# Nanobody swaps against UPF0235 protein DRP63_05390

The target was UPF0235 protein DRP63_05390 from a Planctomycetota bacterium.

Target sequence: MVEIERTSDGAAIVPLLVRAGSRKTRVVGEKNGRLLVEVREKAEGERANNALIRLLAKTFRLPEDGVRIVNGLHSKRKRVLIRLAPTSVAEMLTDLIGQRE

Starting nanobody, numbered sequentially along the chain: QVQLVESGGGLVRPGGSLRLSCAASGSKFRFYSMGWYRQAPGKQRELVARIFGVVVTFYADSVKGRFTISRDNAKNAVYLQMNSLKPEDTAVYYCNAEQRGGGWVSYWGQGTQVTVSS

Co-folded model of the target and the binder:
Amino acid sequence: MVEIERTSDGAAIVPLLVRAGSRKTRVVGEKNGRLLVEVREKAEGERANNALIRLLAKTFRLPEDGVRIVNGLHSKRKRVLIRLAPTSVAEMLTDLIGQRE
Amino acid sequence: QVQLVESGGGLVRPGGSLRLSCAASGSKFRFYSMGWYRQAPGKQRELVARIFGVVVTFYADSVKGRFTISRDNAKNAVYLQMNSLKPEDTAVYYCNAEQRGGGWVSYWGQGTQVTVSS
């Protein structure tokens, strides 16, 4: 289960697992309680992180400053702030990664 | 149409546990987002926990770590496991179902009373 958390300011925190250097840049699904995301960029400098921010901003229809990595800048396991209400983020993610069947 | 029936409420001492159940009627239960809300006397109804499909959950800050929402699509049921109960958890608890693709339809149960008192 991907548990969406809430900041004191009302934004959403999403636990991520990031695969860098993948064939596609996309939101994949759920793995081990995290949102699995793939990016084409390698895990070098800030390339993968910037690609991740652009992907998530596009996904949630936000400007890039509405998405921020709050934990795990140098880790495949990240916590990312999305500047939307947690229930809105949860609904959008559910639509994106679907229900089984 | 979906009908929701809550059960499992009662009187419990602080620190105790209860498990709420919500039985849902109708087909396509697995496509609903399911949630638990509560309303204490003189207060507005508030979201407690919600399960979106099968993989995404959200909890109110006041219950995080103490309450667990789950669902069983084979039984058309949703549950709320409530641990470490406090007097401020005293409220009527409501089951809710929402289907977004069907014109944003929302269904509510009649509620079940939870009272946490010495």

All structures and binding effects here are model predictions, and experiments might show something different.

## 1. W104→R

The first swap was in the binder's CDR3, where W104 lay against E91 on a target helix. With W104→R, predicted affinity increased relative to the starting design.

The arginine formed a salt bridge with E91, and binder T57 picked up a contact with target M1. A positive, flexible side chain was probably a better partner for an exposed carboxylate than the indole had been. This became the best design so far.

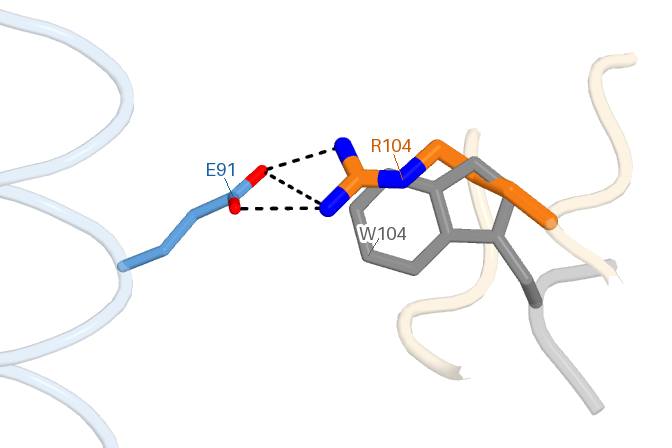
W104→R beside target E91, with the old side chain in gray, the new one in orange and target residues in blue. In every panel, a dashed line is a polar contact in that particular model; some don't hold up in repeat predictions, and the text doesn't count them.

## 2. V54→A

V54, in the binder's CDR2, only grazed the target's M1, Q99 and R100. V54→A left the nanobody an equally good binder in the prediction.

Alanine still brushed M1, and elsewhere binder K64 stopped resting against target E5. The valine's two methyl groups apparently contributed little at this edge of the site. The swap was not kept.

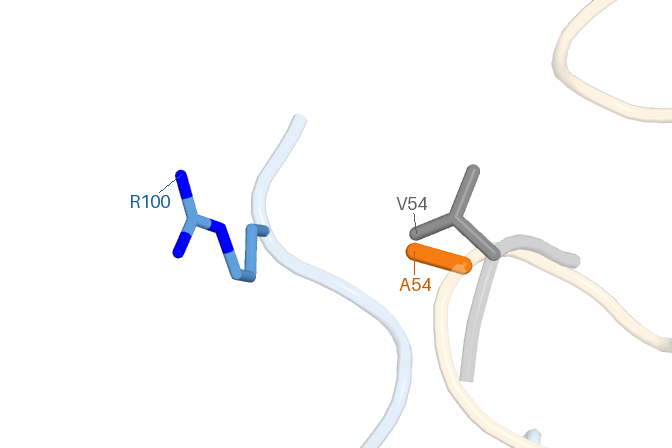
V54→A, shown with the target's R100.

## 3. R100→Y

The binder's own R100, in CDR3, leaned on target E91 and made a salt bridge with D95. Once R100→Y was made, the binder was expected to grip the target more loosely than the best design so far.

Tyrosine settled against target T94 but kept neither of the arginine's contacts. A neutral ring on a threonine was probably poor compensation for a charge pair on this acidic stretch of helix. Arginine stayed.

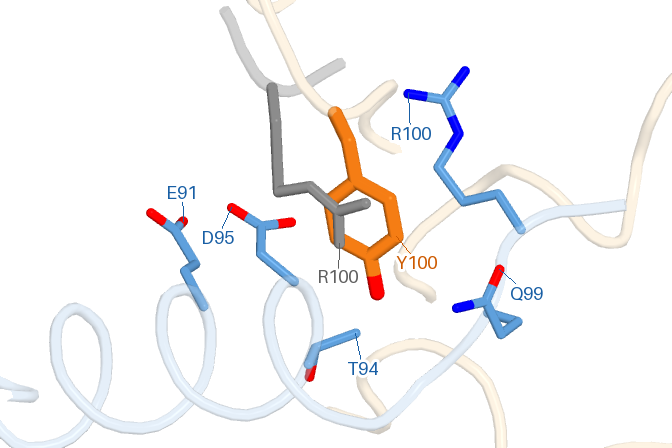
R100→Y among the target's E91, T94, D95, Q99 and R100.

## 4. F52→L

F52, in the binder's CDR2, spread its ring across target T87, A90, E91 and T94, which cover successive turns of one helical face. The model estimated that F52→L greatly diminished binding.

It could no longer place the nanobody reliably, so there were no new contacts to read. Leucine is also hydrophobic, but it is smaller and lacks a flat face, and I suspect it could not cover the same length of helix. Phenylalanine was retained.

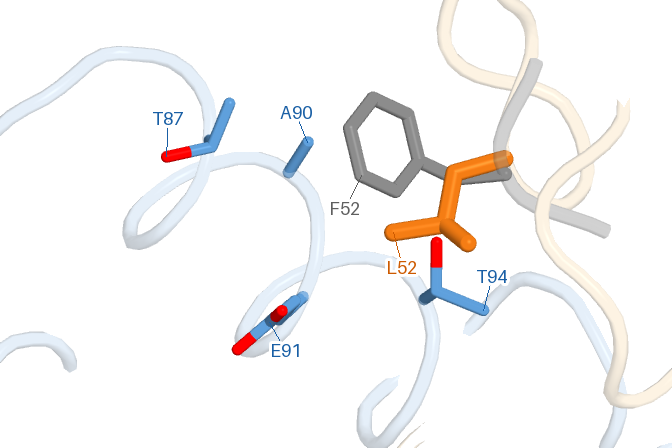
F52→L with target T87, A90, E91 and T94.

## 5. G53→L

The next binder residue along, G53, made only glancing contact with target T94 and Q99. With G53→L, computed affinity fell far below that of the best design so far.

No trustworthy arrangement of the complex emerged. Glycine takes almost no room and allows backbone angles that other residues resist, so leucine may have crowded the target or distorted the CDR2 turn. The result could not separate those possibilities, and glycine stayed.

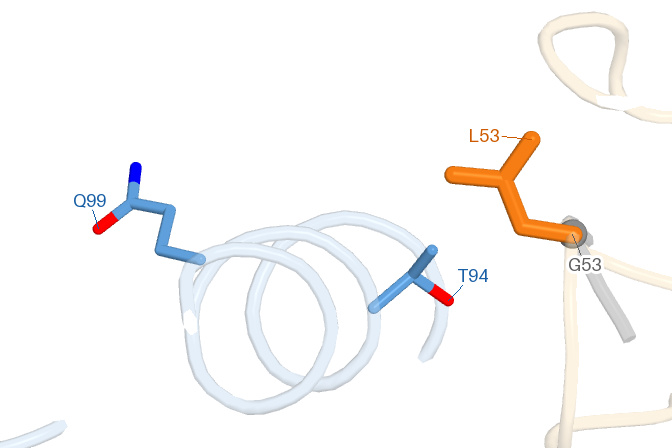
G53→L near target T94 and Q99.

## 6. I51→M

Binder I51, at the start of CDR2, rested against the target's N-terminal M1. I51→M left the nanobody a weaker binder in the model.

Methionine touched the same residue, so the contacts did not explain the loss. One possibility is that the stiffer, beta-branched isoleucine supported the strand leading into CDR2 better. The swap was dropped.

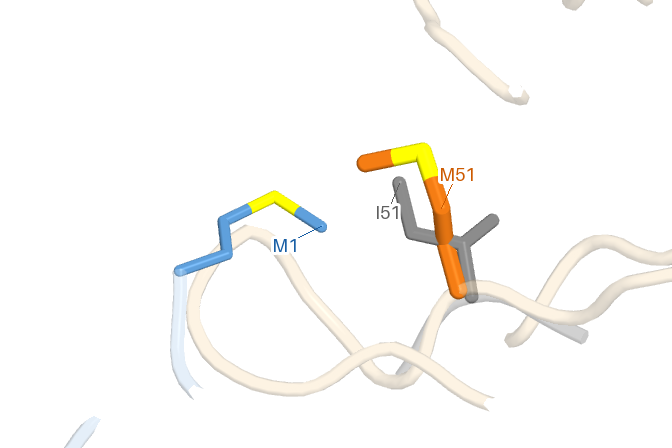
I51→M next to target M1.

## 7. R30→K

R30, in the binder's CDR1, lay against E101, the last residue of the target sequence. Once R30→K was made, the binder was predicted to hold the target about as tightly as the best design so far.

Lysine found no lasting partner, and binder R100 lost its contact with target E91. Since neither loss registered, both contacts were probably minor. Arginine remained at position 30.

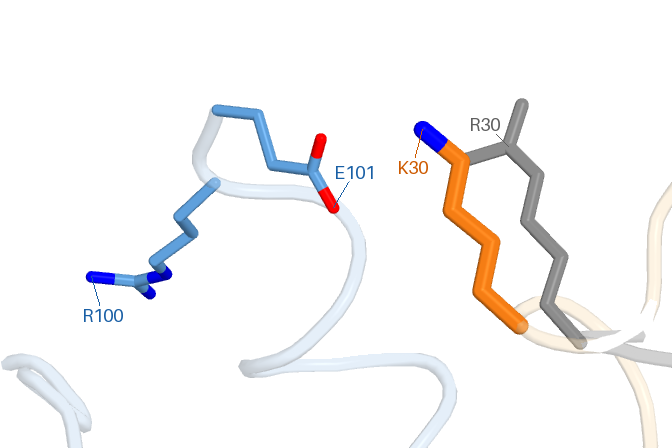
R30→K with the target's R100 and E101.

## 8. F52→V

This design returned to binder F52 and its seat on target T87, A90, E91 and T94. By the model's estimate, F52→V sharply reduced binding.

As with leucine, the complex could not be modelled with any certainty. Two smaller aliphatic residues had now given the same result, which suggested that the size and shape of the ring mattered beyond simple hydrophobicity. F52 stayed.

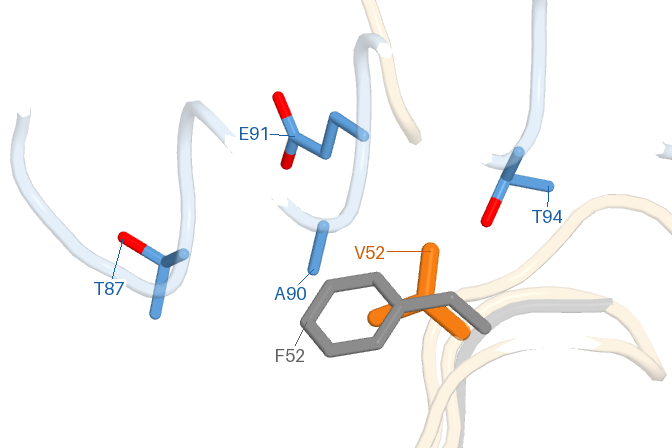
F52→V with target T87, A90, E91 and T94.

## 9. R30→H

Binder R30, the CDR1 residue touching target E101, was next replaced by a shorter and mostly neutral side chain. With R30→H, predicted affinity matched that of the best design so far.

Histidine made no persistent contact with the target. Together with the lysine design, this implied that neither the E101 contact nor a positive charge here counted for much, as often happens near a mobile chain end. The swap was not carried forward.

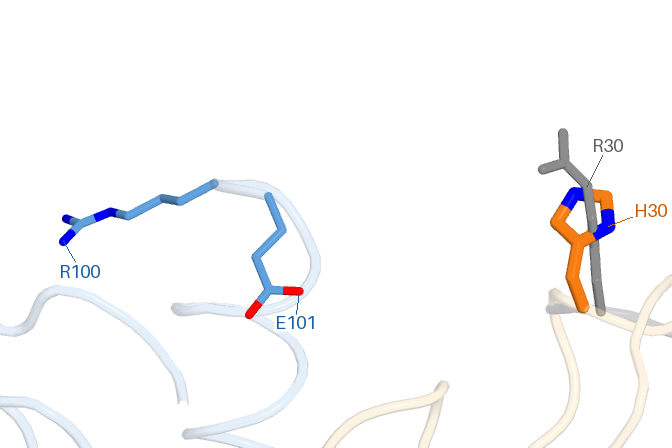
R30→H with the target's R100 and E101.

## 10. R100→I

Here a branched hydrocarbon replaced binder R100, which had lain along target E91 and paired with D95. R100→I left the nanobody a weaker binder by prediction.

Isoleucine only skimmed target T94. An aromatic and an aliphatic replacement had each given up the salt bridge and each done worse, so the charge pair with D95 was the likeliest reason this position favored arginine. It was kept.

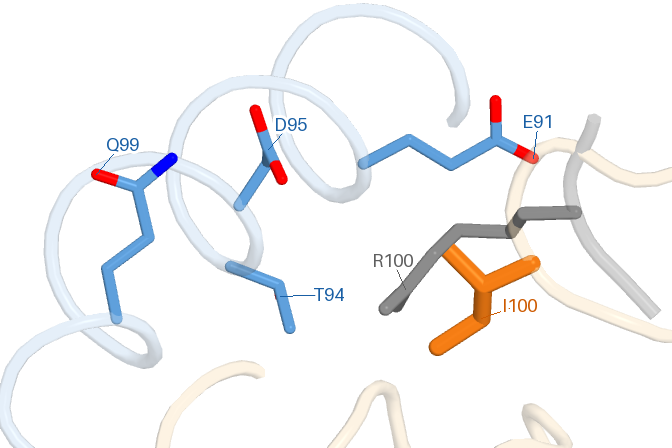
R100→I among target E91, T94, D95 and Q99.

## 11. F31→S

F31, in the binder's CDR1, just brushed target Q99. Once F31→S was made, the modelled grip on the target was about as tight as in the best design so far.

Serine had no stable contact with the target. Removing a whole ring at no apparent cost suggested that this phenylalanine, unlike F52, buried little of the target's surface. The swap was set aside.

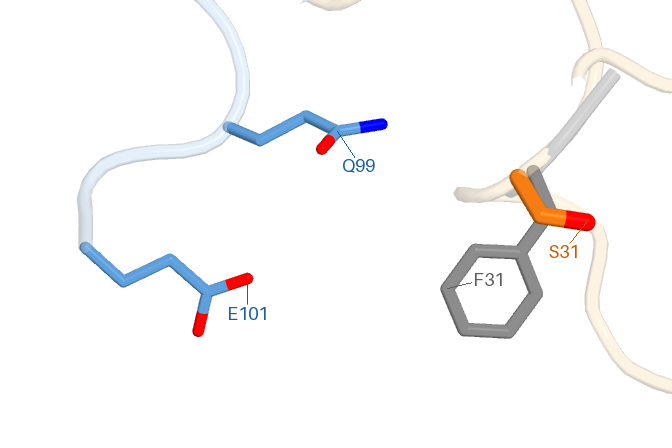
F31→S near target Q99 and E101.

## 12. V56→I

V56, in the binder's CDR2, sat against I4 on a target strand and A90 on the neighboring helix. The model estimated that V56→I greatly boosted binding.

Isoleucine kept both contacts and also reached target L93, while binder D61 gained a salt bridge with target R6. The extra carbon probably filled spare hydrophobic space between strand and helix, while preserving the beta branching that suits an extended backbone. This design, carrying W104→R + V56→I, became the best so far.

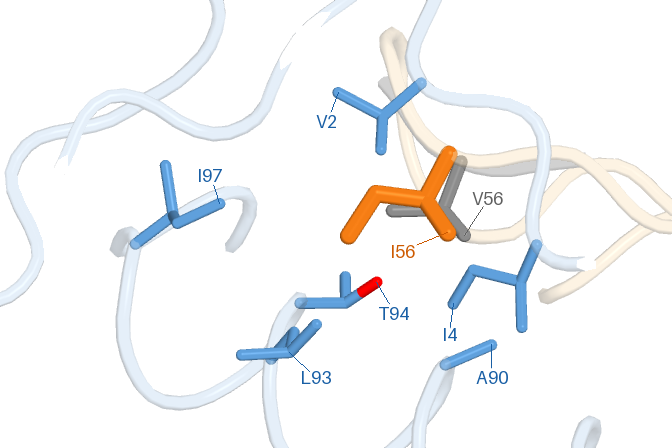
V56→I among target V2, I4, A90, L93, T94 and I97.

## 13. G101→L

G101, in the binder's CDR3, had no regular contact with the target. With G101→L, computed affinity was level with that of the best design so far.

Leucine did not engage the target either. The same substitution had been very costly at binder G53, but here there was presumably room for a side chain and nothing for it to bury against. Glycine stayed.

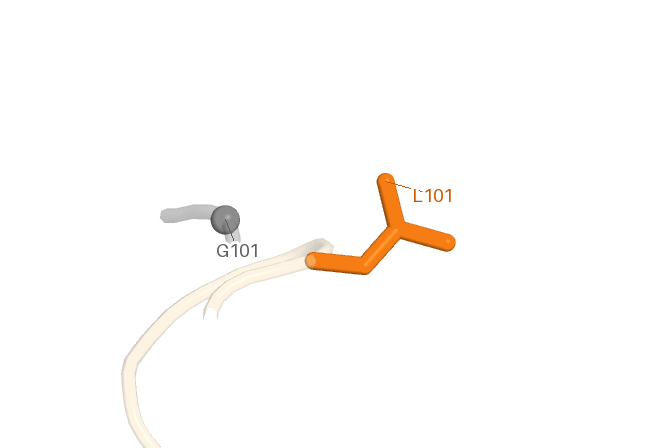
G101→L, with no target residue close enough to be drawn.

## 14. F58→L

Binder F58, in CDR2, lay against R6 on the target's strand and P86 on its helix. F58→L left the nanobody an equally good binder in the model.

Leucine kept P86 but let go of R6. Elsewhere, binder I56 gained target T94 and binder K64 formed a salt bridge with target E3, while the D61 salt bridge to R6 and a backbone hydrogen bond between binder F52 and T94 disappeared. These changes may have roughly cancelled, and the ring seemed dispensable here. The swap was not adopted.

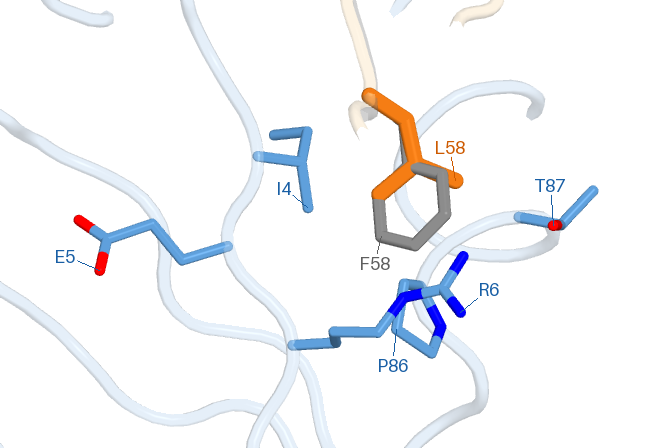
F58→L with target I4, E5, R6, P86 and T87.

## 15. F31→S

The CDR1 swap was repeated on the binder that now carried I56, in which F31 had no consistent target contact. Once F31→S was made, the binder was again expected to grip about as tightly as the best design so far.

Serine also stayed clear of the target. The same result in two backgrounds supported the view that position 31 lay outside the working interface, and F31 remained.

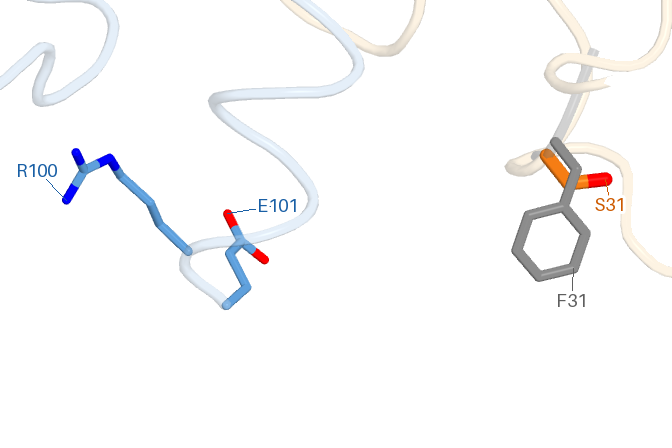
F31→S with the target's R100 and E101.

## 16. F58→I

Binder F58, still against target R6 and P86, was exchanged this time for leucine's beta-branched isomer. The model estimated that F58→I boosted binding.

Isoleucine gave up R6 but touched both P86 and T87. As in the leucine design, binder I56 gained target T94, and the D61 salt bridge and F52 backbone hydrogen bond were lost, so those shifts were unlikely to explain the gain. The better clue was T87, which leucine had missed: isoleucine's shape probably fitted the start of the helix more closely. The best design so far now carried W104→R + V56→I + F58→I.

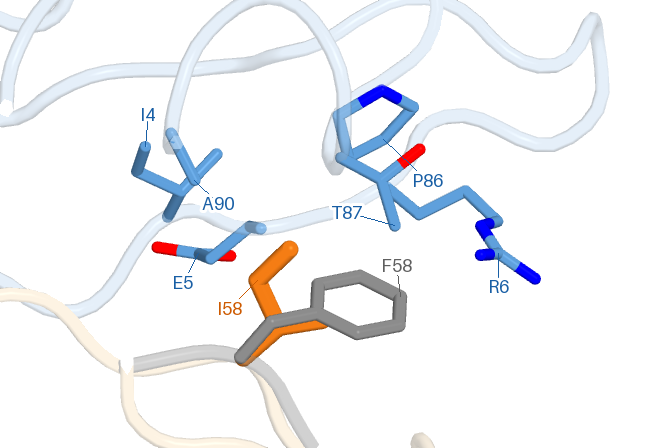
F58→I with target I4, E5, R6, P86, T87 and A90.

## 17. I58→V

The binder's new I58, resting on target P86 and T87, was shortened by one carbon. With I58→V, predicted affinity decreased relative to the best design so far.

Valine held P86 but lost T87. Beta branching alone was therefore not enough, and the position seemed to need isoleucine's reach as well. Of the four residues seen here, only isoleucine had engaged T87, and it was kept.

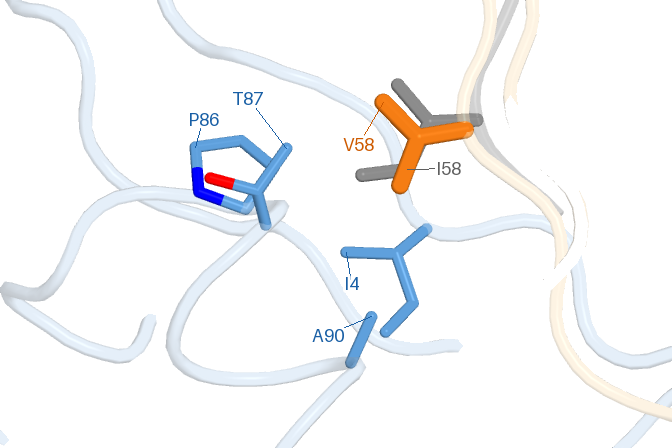
I58→V with target I4, P86, T87 and A90.

## 18. V105→I

V105, in the binder's CDR3, made no sustained contact with the target. V105→I left the nanobody an equally good binder by prediction.

Isoleucine stayed out of contact too. The added carbon that had helped at position 56 presumably had no target surface to meet here, and valine was retained.

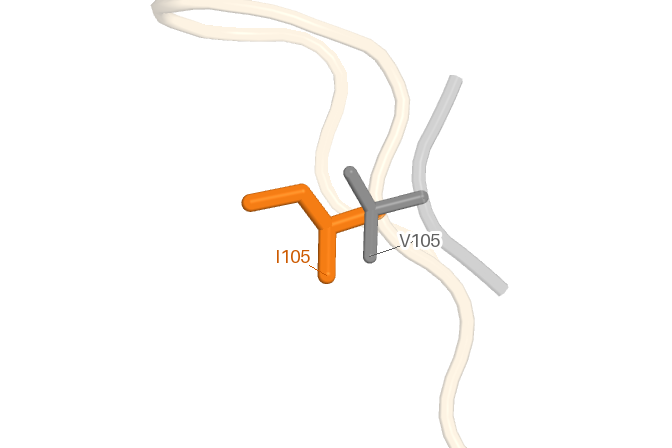
V105→I, with no target residue near enough to be drawn.

## The best design

The best design overall was design 16, carrying W104→R + V56→I + F58→I. It was predicted to bind far better than the starting nanobody, and its interface was modelled with confidence.

Final sequence: QVQLVESGGGLVRPGGSLRLSCAASGSKFRFYSMGWYRQAPGKQRELVARIFGVVITIYADSVKGRFTISRDNAKNAVYLQMNSLKPEDTAVYYCNAEQRGGGRVSYWGQGTQVTVSS

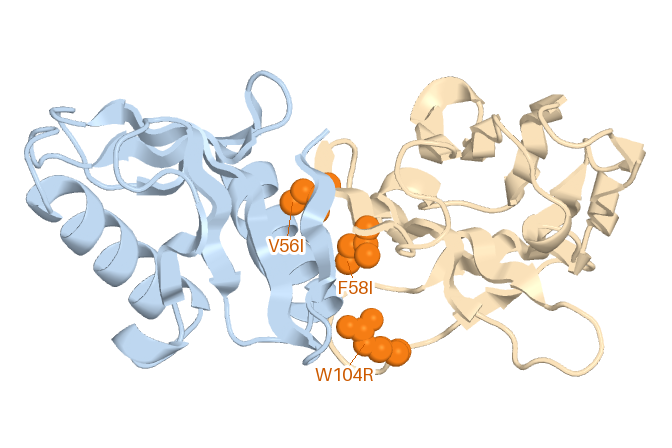
The whole final complex, with the target in pale blue, the binder in pale orange and the side chains that differ from the start as orange spheres.

## What this target wants from a binder

The predictions favored an interface carried mainly by CDR2, laid along the target's N-terminal strand and the helix beside it. Binder V55 made backbone hydrogen bonding with target V2, and T57 did so with V2 and I4. Binder Y59 lay against target E3, and framework K64 formed a salt bridge with E5. These binder positions were never varied, so their side-chain preferences remained untested.

Around that backbone pairing, the model favored closely fitted hydrophobic side chains. Position 52 preferred phenylalanine, across target T87, A90 and E91. Position 56 preferred isoleucine, against I4, A90, L93 and T94, and gave the largest predicted gain. Isoleucine was also favored at 58, on P86 and T87, and at 51, beside M1. On the acidic side of the helix, the predictions favored arginines from CDR3, with binder R100 paired to target D95 and R104 to E91.

The changes to avoid, by these predictions, were above all a smaller aliphatic residue at binder position 52 or a bulky one in place of G53. Removing the charge at 100, putting methionine at 51 or shortening 58 to valine also cost predicted affinity. The swaps tried at 30, 31, 54, 101 and 105, all at or beyond the rim of the site, made little computed difference.